Target, a bacterial nuclease: MAMTPEGKVKKKIVEQLKALGCYYFFPATGGYGKSGVPDIVGCYNGKFFGIECKAGKNTPTALQEKNLREISEAYGIACVVNEDNMNDIKQILGG

Starting binder, an 85-residue minibinder: SEERRRRAKAAALFFYYFLTALENGEMTDEQIDAFVEFMARFKFPVASKADLRKMRKELKKGNPPAAKELEELKKEARKEIKESS

The two are predicted to dock like this:
């Protein structure tokens, strides 16, 4: 099965989340991407996080940005991850 | 206080995203159980493990009352998020 570039980014993130042993899940399937919910949501070291996965030069939609902003405003960690930072998940989630 | 509001907002938002995952069928029983325990430790008790597991099963069957209950929970979570902003 050929994996899309965004799917490769998501796989890299999940490998690191598993290694960290944190709780996570995928709210953005079954049409929920239209609401802009993050691709991955979880908790690490007592802080909630939301991760939007992107490939190449793709950027978050307005709805995705709104969701990420709500997470950040709630003292959570909101991030956009692509090929440039996909190996840095522990650092992004605050070590 | 602002810190209490932020914690309430975070918990409500986390619950909202959990409910979207529950609706799309991506949650296992183990993930549901862990979520309930996790939220209790953050002092944000949610419905029982049994109730959420049953809701997932009824949602997969396309049960209209279950879908209505889920939407009401999502609306309540969004209301808490808005009030904590």
């Amino acid at each position: 099965m050929a994996m899309t570039p965004e799917g490769k980014v998501k796989k890299k993130i999940v490998e690191q989340l598993k290694a960290l042993g944190c709780y996570y899940f995928f709210p953005a399937t079954g049409g929920y991407g239209k609401s802009g919910v993050p691709d991955i949501v979880g908790c690490y070291n007592g802080k909630f996080f939301g991760i939007e996965c992107k490939a190449g030069k793709n950027t978050p939609t307005a709805l995705q940005e709104k969701n990420l902003r709500e997470i950040s405003e709630a003292y959570g960690i909101a991030c956009v991850v692509n090929e440039d930072n996909m190996n840095d998940i522990k650092q992004i989630l605050g070590g | 206080s602002e810190e209490r509001r932020r914690r309430a907002k975070a918990a409500a938002l986390f619950f909202y995203y959990f409910l979207t995952a529950l609706e799309n069928g991506e949650m296992t029983d183990e993930q549901i159980d862990a979520f309930v325990e996790f939220m209790a430790r953050f002092k944000f008790p949610v419905a029982s493990k049994a109730d959420l597991r049953k809701m997932r099963k009824e949602l997969k069957k396309g049960n209209p009352p279950a879908a209505k209950e889920l939407e009401e929970l999502k609306k309540e979570a969004r209301k808490e998020i808005k009030e904590s902003s």

The site spans a largely hydrophobic group of target strand residues (Tyr23, Phe25, Val41, Cys43, Phe48), adjoining loops, and a helix bearing Asn67, Glu70, Ile71, Glu73 and Ala74. The binder's first helix lays Leu13, Phe14 and Tyr17 across this surface, its second helix covers target Tyr23, and its fourth supplies a salt bridge from Arg78 to target Glu70.

All structures and effects described here are computed, and none has been confirmed by experiment. Each mutant is made from, and compared with, the best design so far, called the reference.

## Mutant 1

R6K/A10L/Y17I is predicted to be strongly deleterious. In the starting binder, Arg6 and Ala10 touch target Tyr75 and Phe48, respectively, while Tyr17 lies among hydrophobic side chains and hydrogen-bonds to target Asn67. Isoleucine lacks both the reach and the hydroxyl of tyrosine, a plausible cause, but the mutant cannot be placed reliably on the target.

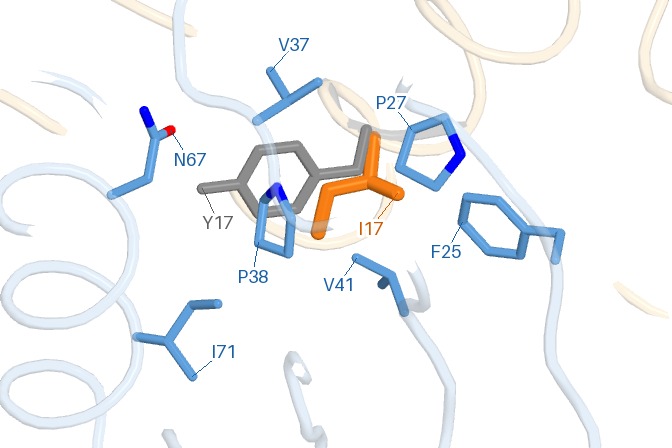
Y17I overlaid on the reference pose, with the old side chain gray, the new one orange, and target residues including Phe25, Val41 and Asn67 blue. The close-ups each come from a single predicted structure, whose polar contacts are dashed; the text goes by what most predictions agree on, which may be fewer bonds.

## Mutant 2

F14A/T20Q/S85Q is predicted to destabilize the complex severely, and its binding geometry is uncertain. Binder Phe14 normally contacts target Tyr23, Phe25, Val41, Gly42 and Phe48, a patch that alanine probably leaves unfilled. Binder Thr20 meets only target Pro27, and binder Ser85 has no persistent partner.

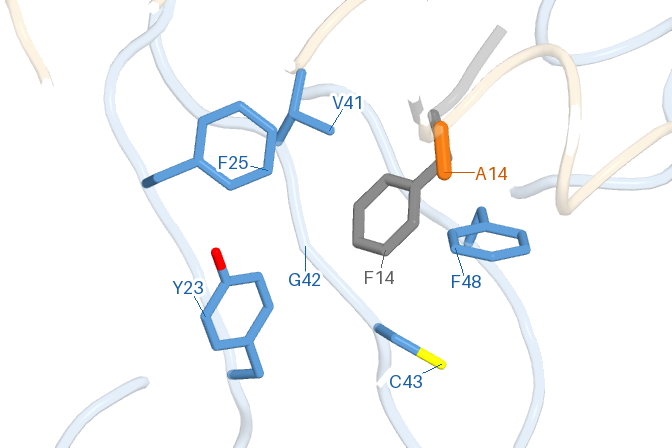
F14A among target Tyr23, Phe25, Val41 and Phe48.

## Mutant 3

L13Q/F35Y/F42Y is predicted to be highly damaging. Binder Leu13 rests against target Glu70 and Ile71, binder Phe35 against target Tyr23, and binder Phe42 grazes target Gly46. Each replacement adds a polar group that may be costly to bury, although no dependable pose is available to check this.

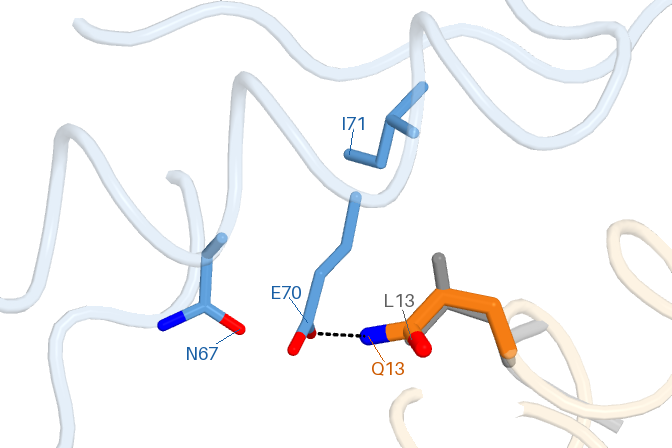
L13Q beside target Asn67, Glu70 and Ile71.

## Mutant 4

A10S is predicted to be beneficial and becomes the reference. Serine keeps alanine's contact with target Phe48 and adds a hydrogen bond to the backbone of target Ala74, suggesting that a small hydroxyl fits at this edge of the patch. Nearby, binder Lys9 trades its salt bridge with target Glu73 for a hydrogen bond to that residue's backbone.

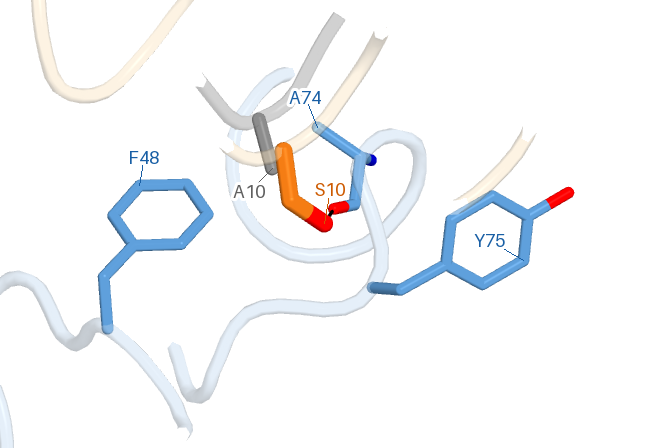
A10S with target Phe48, Ala74 and Tyr75.

## Mutant 5

For L13Y/E23Y, the predicted effect is strongly deleterious, and no reliable pose emerges. In the reference, binder Leu13 fits between target Phe48, Glu70, Ile71 and Ala74, and binder Glu23 touches target Tyr32. A rigid tyrosine ring may be too large for the leucine's space.

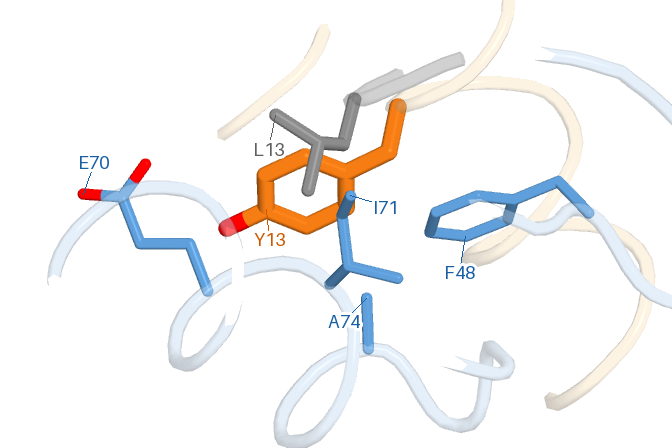
L13Y facing target Phe48, Glu70, Ile71 and Ala74.

## Mutant 6

Y17N/F18A is predicted to be severely damaging. Asparagine can form hydrogen bonds but is probably too short to reproduce binder Tyr17's link to target Asn67 or its coverage of target Val37, Pro38 and Val41. Binder Phe18 only brushes target Tyr23 and Phe25. The mutant's own contacts are uncertain.

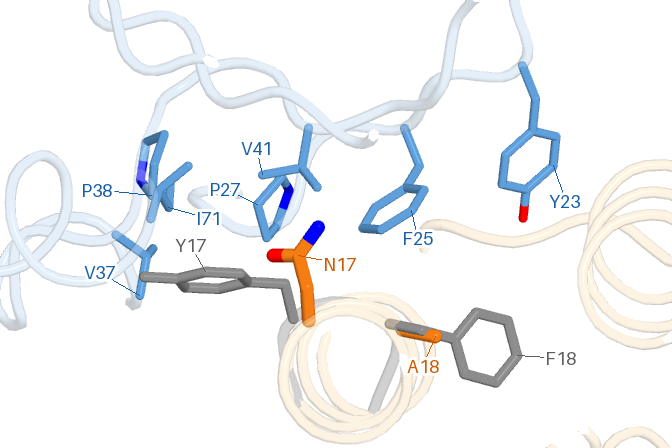
Y17N/F18A overlaid on the reference pose, near target Tyr23, Phe25 and Val41.

## Mutant 7

Y17I/T20Y is predicted to destabilize the complex greatly, leaving the binder without a well-defined position. Binder Tyr17 again loses its ring, while binder Thr20, which lies against target Pro27 and Tyr32, gains one. A tyrosine one helical turn away apparently cannot compensate.

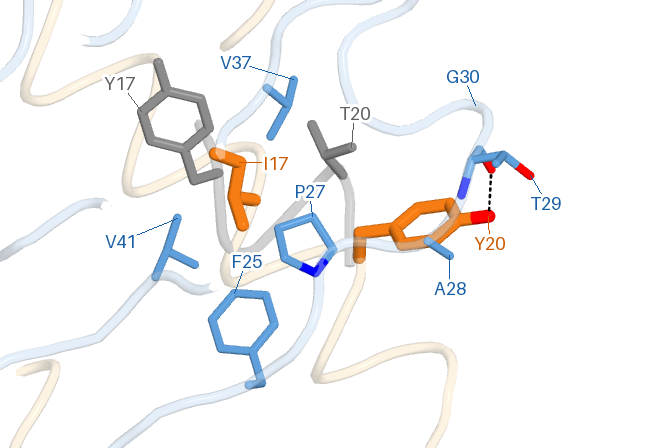
Y17I/T20Y near target Phe25, Pro27, Val37 and Val41.

## Mutant 8

A21Y/R78H is predicted to be highly deleterious. Binder Tyr21 reaches only the partners alanine already has, target Phe25 and Pro27, and binder His78 reduces the salt bridge with target Glu70 to a glancing contact. Binder Ser10, Leu13 and Phe14 also lose some packing, so the added bulk may displace the first helix.

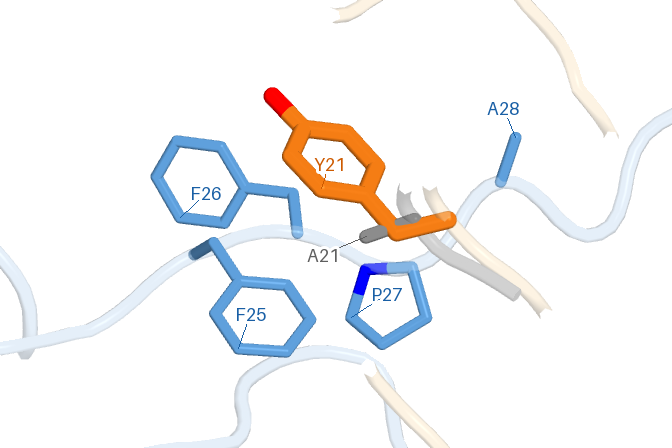
A21Y against target Phe25, Phe26, Pro27 and Ala28.

## Mutant 9

T20E/A21G/A34R is predicted to stabilize the complex, and all three replacements are carried forward. Binder residue 20 shifts from target Pro27 and Tyr32 to Val37, binder Gly21 skims target Phe26 and Pro27, and binder Arg34 retains contact with target Tyr23. Glycine may let the main chains approach, consistent with a new backbone-to-backbone hydrogen bond between binder Asn24 and target Thr29, but its contribution is not isolated.

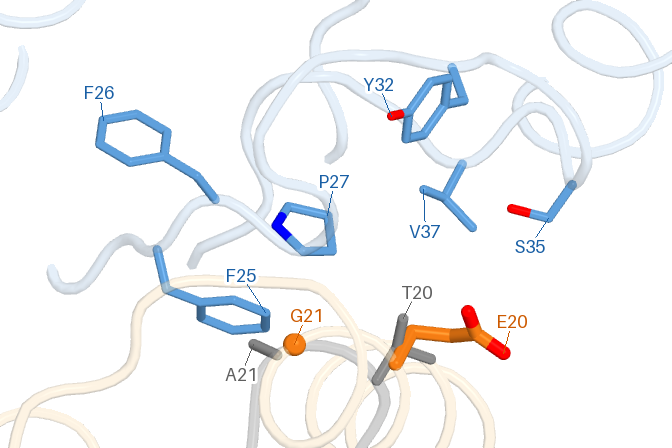
T20E/A21G with target Phe25, Pro27, Tyr32 and Val37.

## Mutant 10

M27Q alone is predicted to be strongly damaging. Both side chains at this binder loop position touch target Phe25, but a polar amide is probably a poorer partner for the ring than methionine's thioether. New hydrogen bonds from binder Arg6 and Arg34 evidently do not offset this change and the contacts lost along the first helix.

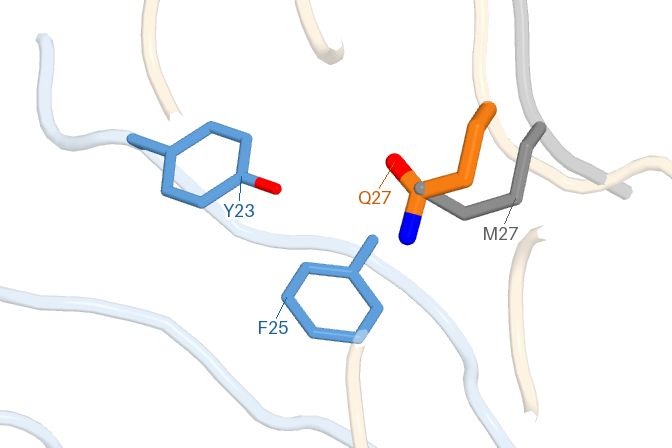
M27Q beside target Tyr23 and Phe25.

## Mutant 11

E26M/E83A is predicted to be neutral and is not retained. Binder Met26 spreads over target Phe26, Ala28 and Thr29, but the backbone hydrogen bonds from binder Glu26 and Asn24 to target Thr29 disappear, so gains and losses may cancel. Binder residue 83 has no lasting target contact in either form.

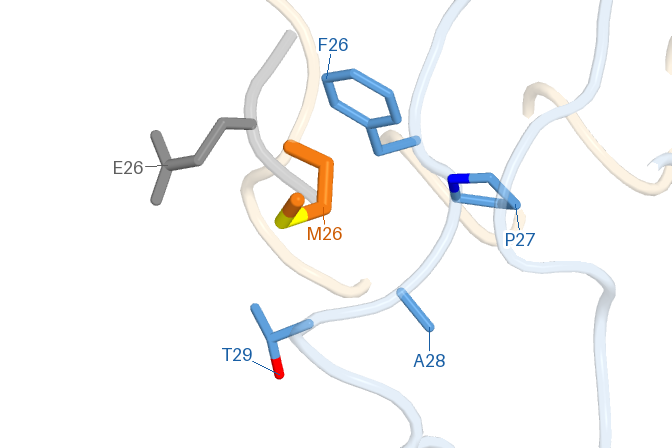
E26M along target Phe26, Pro27, Ala28 and Thr29.

## Mutant 12

F38I/F42L is predicted to be advantageous and becomes the reference. Binder Phe38 has no consistent target contact by this stage, whereas Ile38 meets target Tyr23. Binder Leu42 preserves phenylalanine's contact with target Gly46. Smaller aliphatic side chains may seat the second helix better, though neither replacement is tested alone.

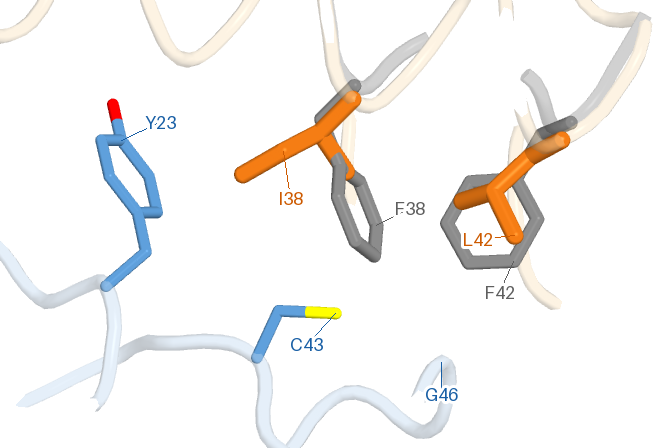
F38I/F42L with target Tyr23, Cys43 and Gly46.

## Mutant 13

K9M/L13H/F35I is predicted to destabilize the complex substantially. Binder Met9 touches target Ala74 and Tyr75 but loses lysine's hydrogen bond to target Glu73, and binder Arg78 loses its salt bridge. Binder His13 and Ile35 keep their predecessors' partners, although polar histidine may suit its largely hydrophobic surroundings poorly.

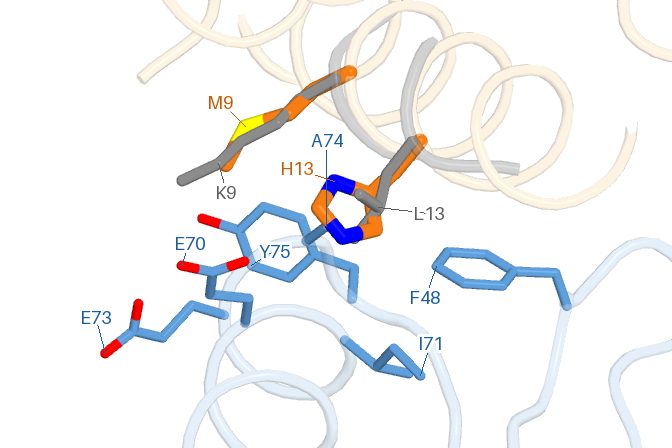
K9M/L13H near target Phe48, Glu70, Glu73 and Ala74.

## Mutant 14

G21P is predicted to be severely deleterious, with no trustworthy placement of the binder. Binder Gly21 lies in the first helix, close to target Phe26 and Pro27. Proline lacks a backbone amide hydrogen and adds a rigid ring, so it probably distorts the helix or crowds the target.

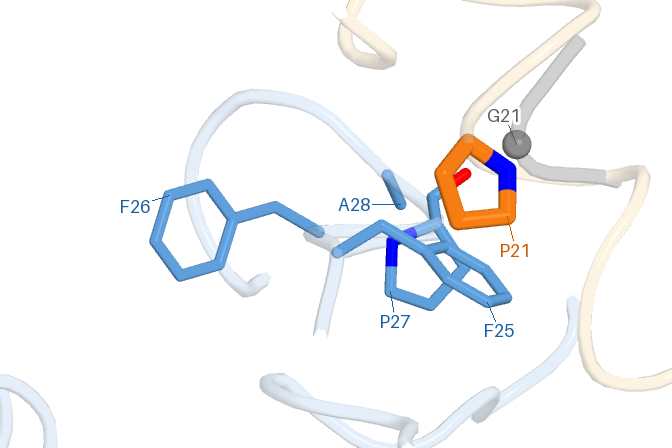
G21P overlaid on the reference pose, beside target Phe25, Phe26 and Pro27.

## Mutant 15

L13I/F14I is predicted to be damaging, though not drastically. Binder Ile13 keeps target Glu70 but loses Phe48, Ile71 and Ala74. Binder Ile14 gains target Phe25 while losing Tyr23, Gly42 and Cys43. Side chains that branch near the backbone seem to fill this surface less completely.

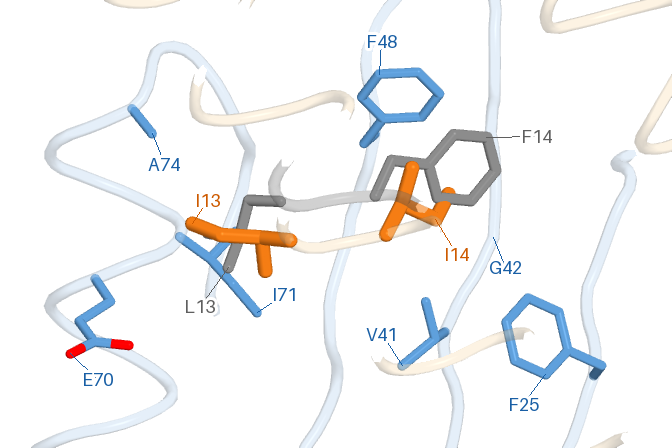
L13I/F14I with target Phe25, Val41, Phe48 and Glu70.

## Mutant 16

The pair F14V/I38P is predicted to be strongly destabilizing. Of phenylalanine's partners, binder Val14 retains only target Phe48. Binder Pro38 still touches target Tyr23 but may disrupt the second helix, so both replacements could contribute.

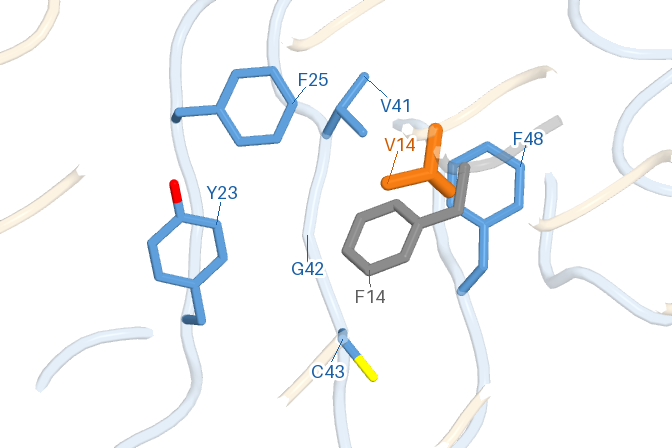
F14V facing target Tyr23, Val41, Cys43 and Phe48.

## Mutant 17

L13F/F14Y/F35L is predicted to be highly damaging. Binder residues 13 and 14, which both contact target Phe48 in the reference, grow larger, while binder residue 35 loses its ring beside target Tyr23. Crowding or a buried hydroxyl could be responsible, but the modelled pose is too uncertain to tell.

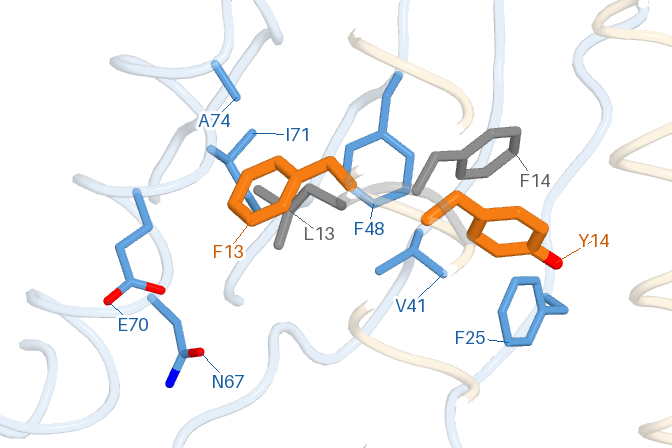
L13F/F14Y among target Phe25, Val41, Phe48 and Ile71.

## Mutant 18

L13F/F18Y/G25L is predicted to destabilize the complex sharply and yields no credible pose. All three replacements add bulk: at the already well-packed binder Leu13, at binder Phe18 near target Tyr23 and Phe25, and at binder Gly25, which skirts target Phe26 through Thr29. The interface may lack room for it.

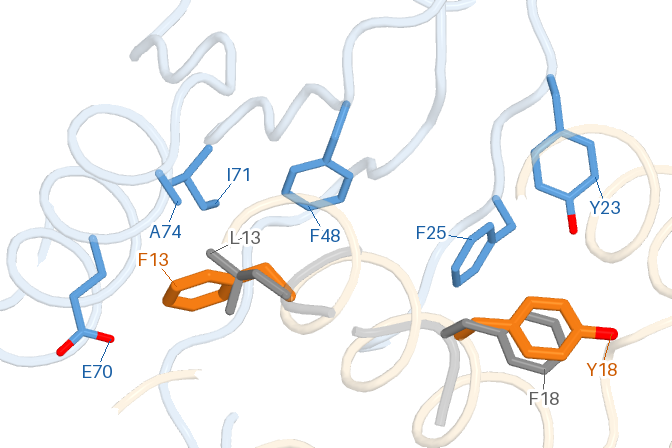
L13F/F18Y near target Tyr23, Phe25, Phe48 and Ile71.

## Mutant 19

K9Q/F14I/R34M is predicted to be strongly deleterious. Binder Ile14 holds only target Cys43 and Phe48, binder Gln9 loses the hydrogen bond to target Glu73, and binder Met34 stays on target Tyr23. New hydrogen bonds from binder Ser10 to the target backbone apparently cannot make up for these losses.

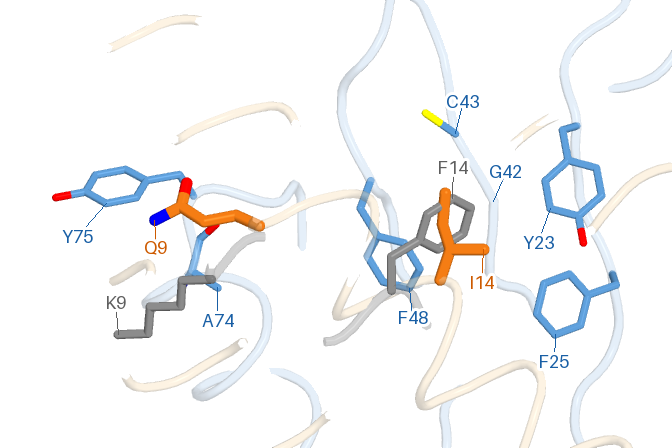
K9Q/F14I with target Cys43, Phe48, Ala74 and Tyr75.

## Resulting design and target preferences

The best design is mutant 12, which carries A10S/T20E/A21G/A34R/F38I/F42L and is predicted to form a far more favorable complex than the starting binder, with a confidently modelled interface.

Its sequence: SEERRRRAKSAALFFYYFLEGLENGEMTDEQIDRFVEIMARLKFPVASKADLRKMRKELKKGNPPAAKELEELKKEARKEIKESS

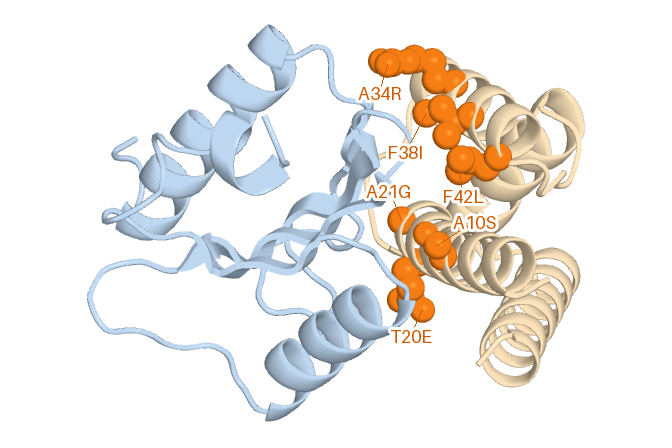
The final complex, with the target pale blue, the binder pale orange, and side chains that differ from the start as orange spheres.

The predictions favor a first helix with three closely fitted anchors: Leu13 between target Phe48 and the target helix, Phe14 across the target strands, and Tyr17 covering target Val37, Pro38 and Val41 while hydrogen-bonding to target Asn67. Every mutant altering an anchor fares worse, although each includes more than one replacement.

Around these anchors, the models prefer small side chains at binder positions 10 and 21, serine and glycine respectively, and methionine at position 27 against target Phe25. The hydrogen bond first seen for binder Ser10 is absent from the final model, so the basis of its benefit remains uncertain. On the second helix, the favored arrangement gathers Arg34, Phe35 and Ile38 around target Tyr23 and sets Leu42 on target Gly46. Binder Lys9, Asn24 and Gln31 hydrogen-bond to the target, largely through its backbone, and binder Arg78 pairs with target Glu70.

The predictions argue against shrinking, enlarging or adding polarity to the anchors, against glutamine at binder position 27, against bulk at position 21, and against proline in the contacting helices.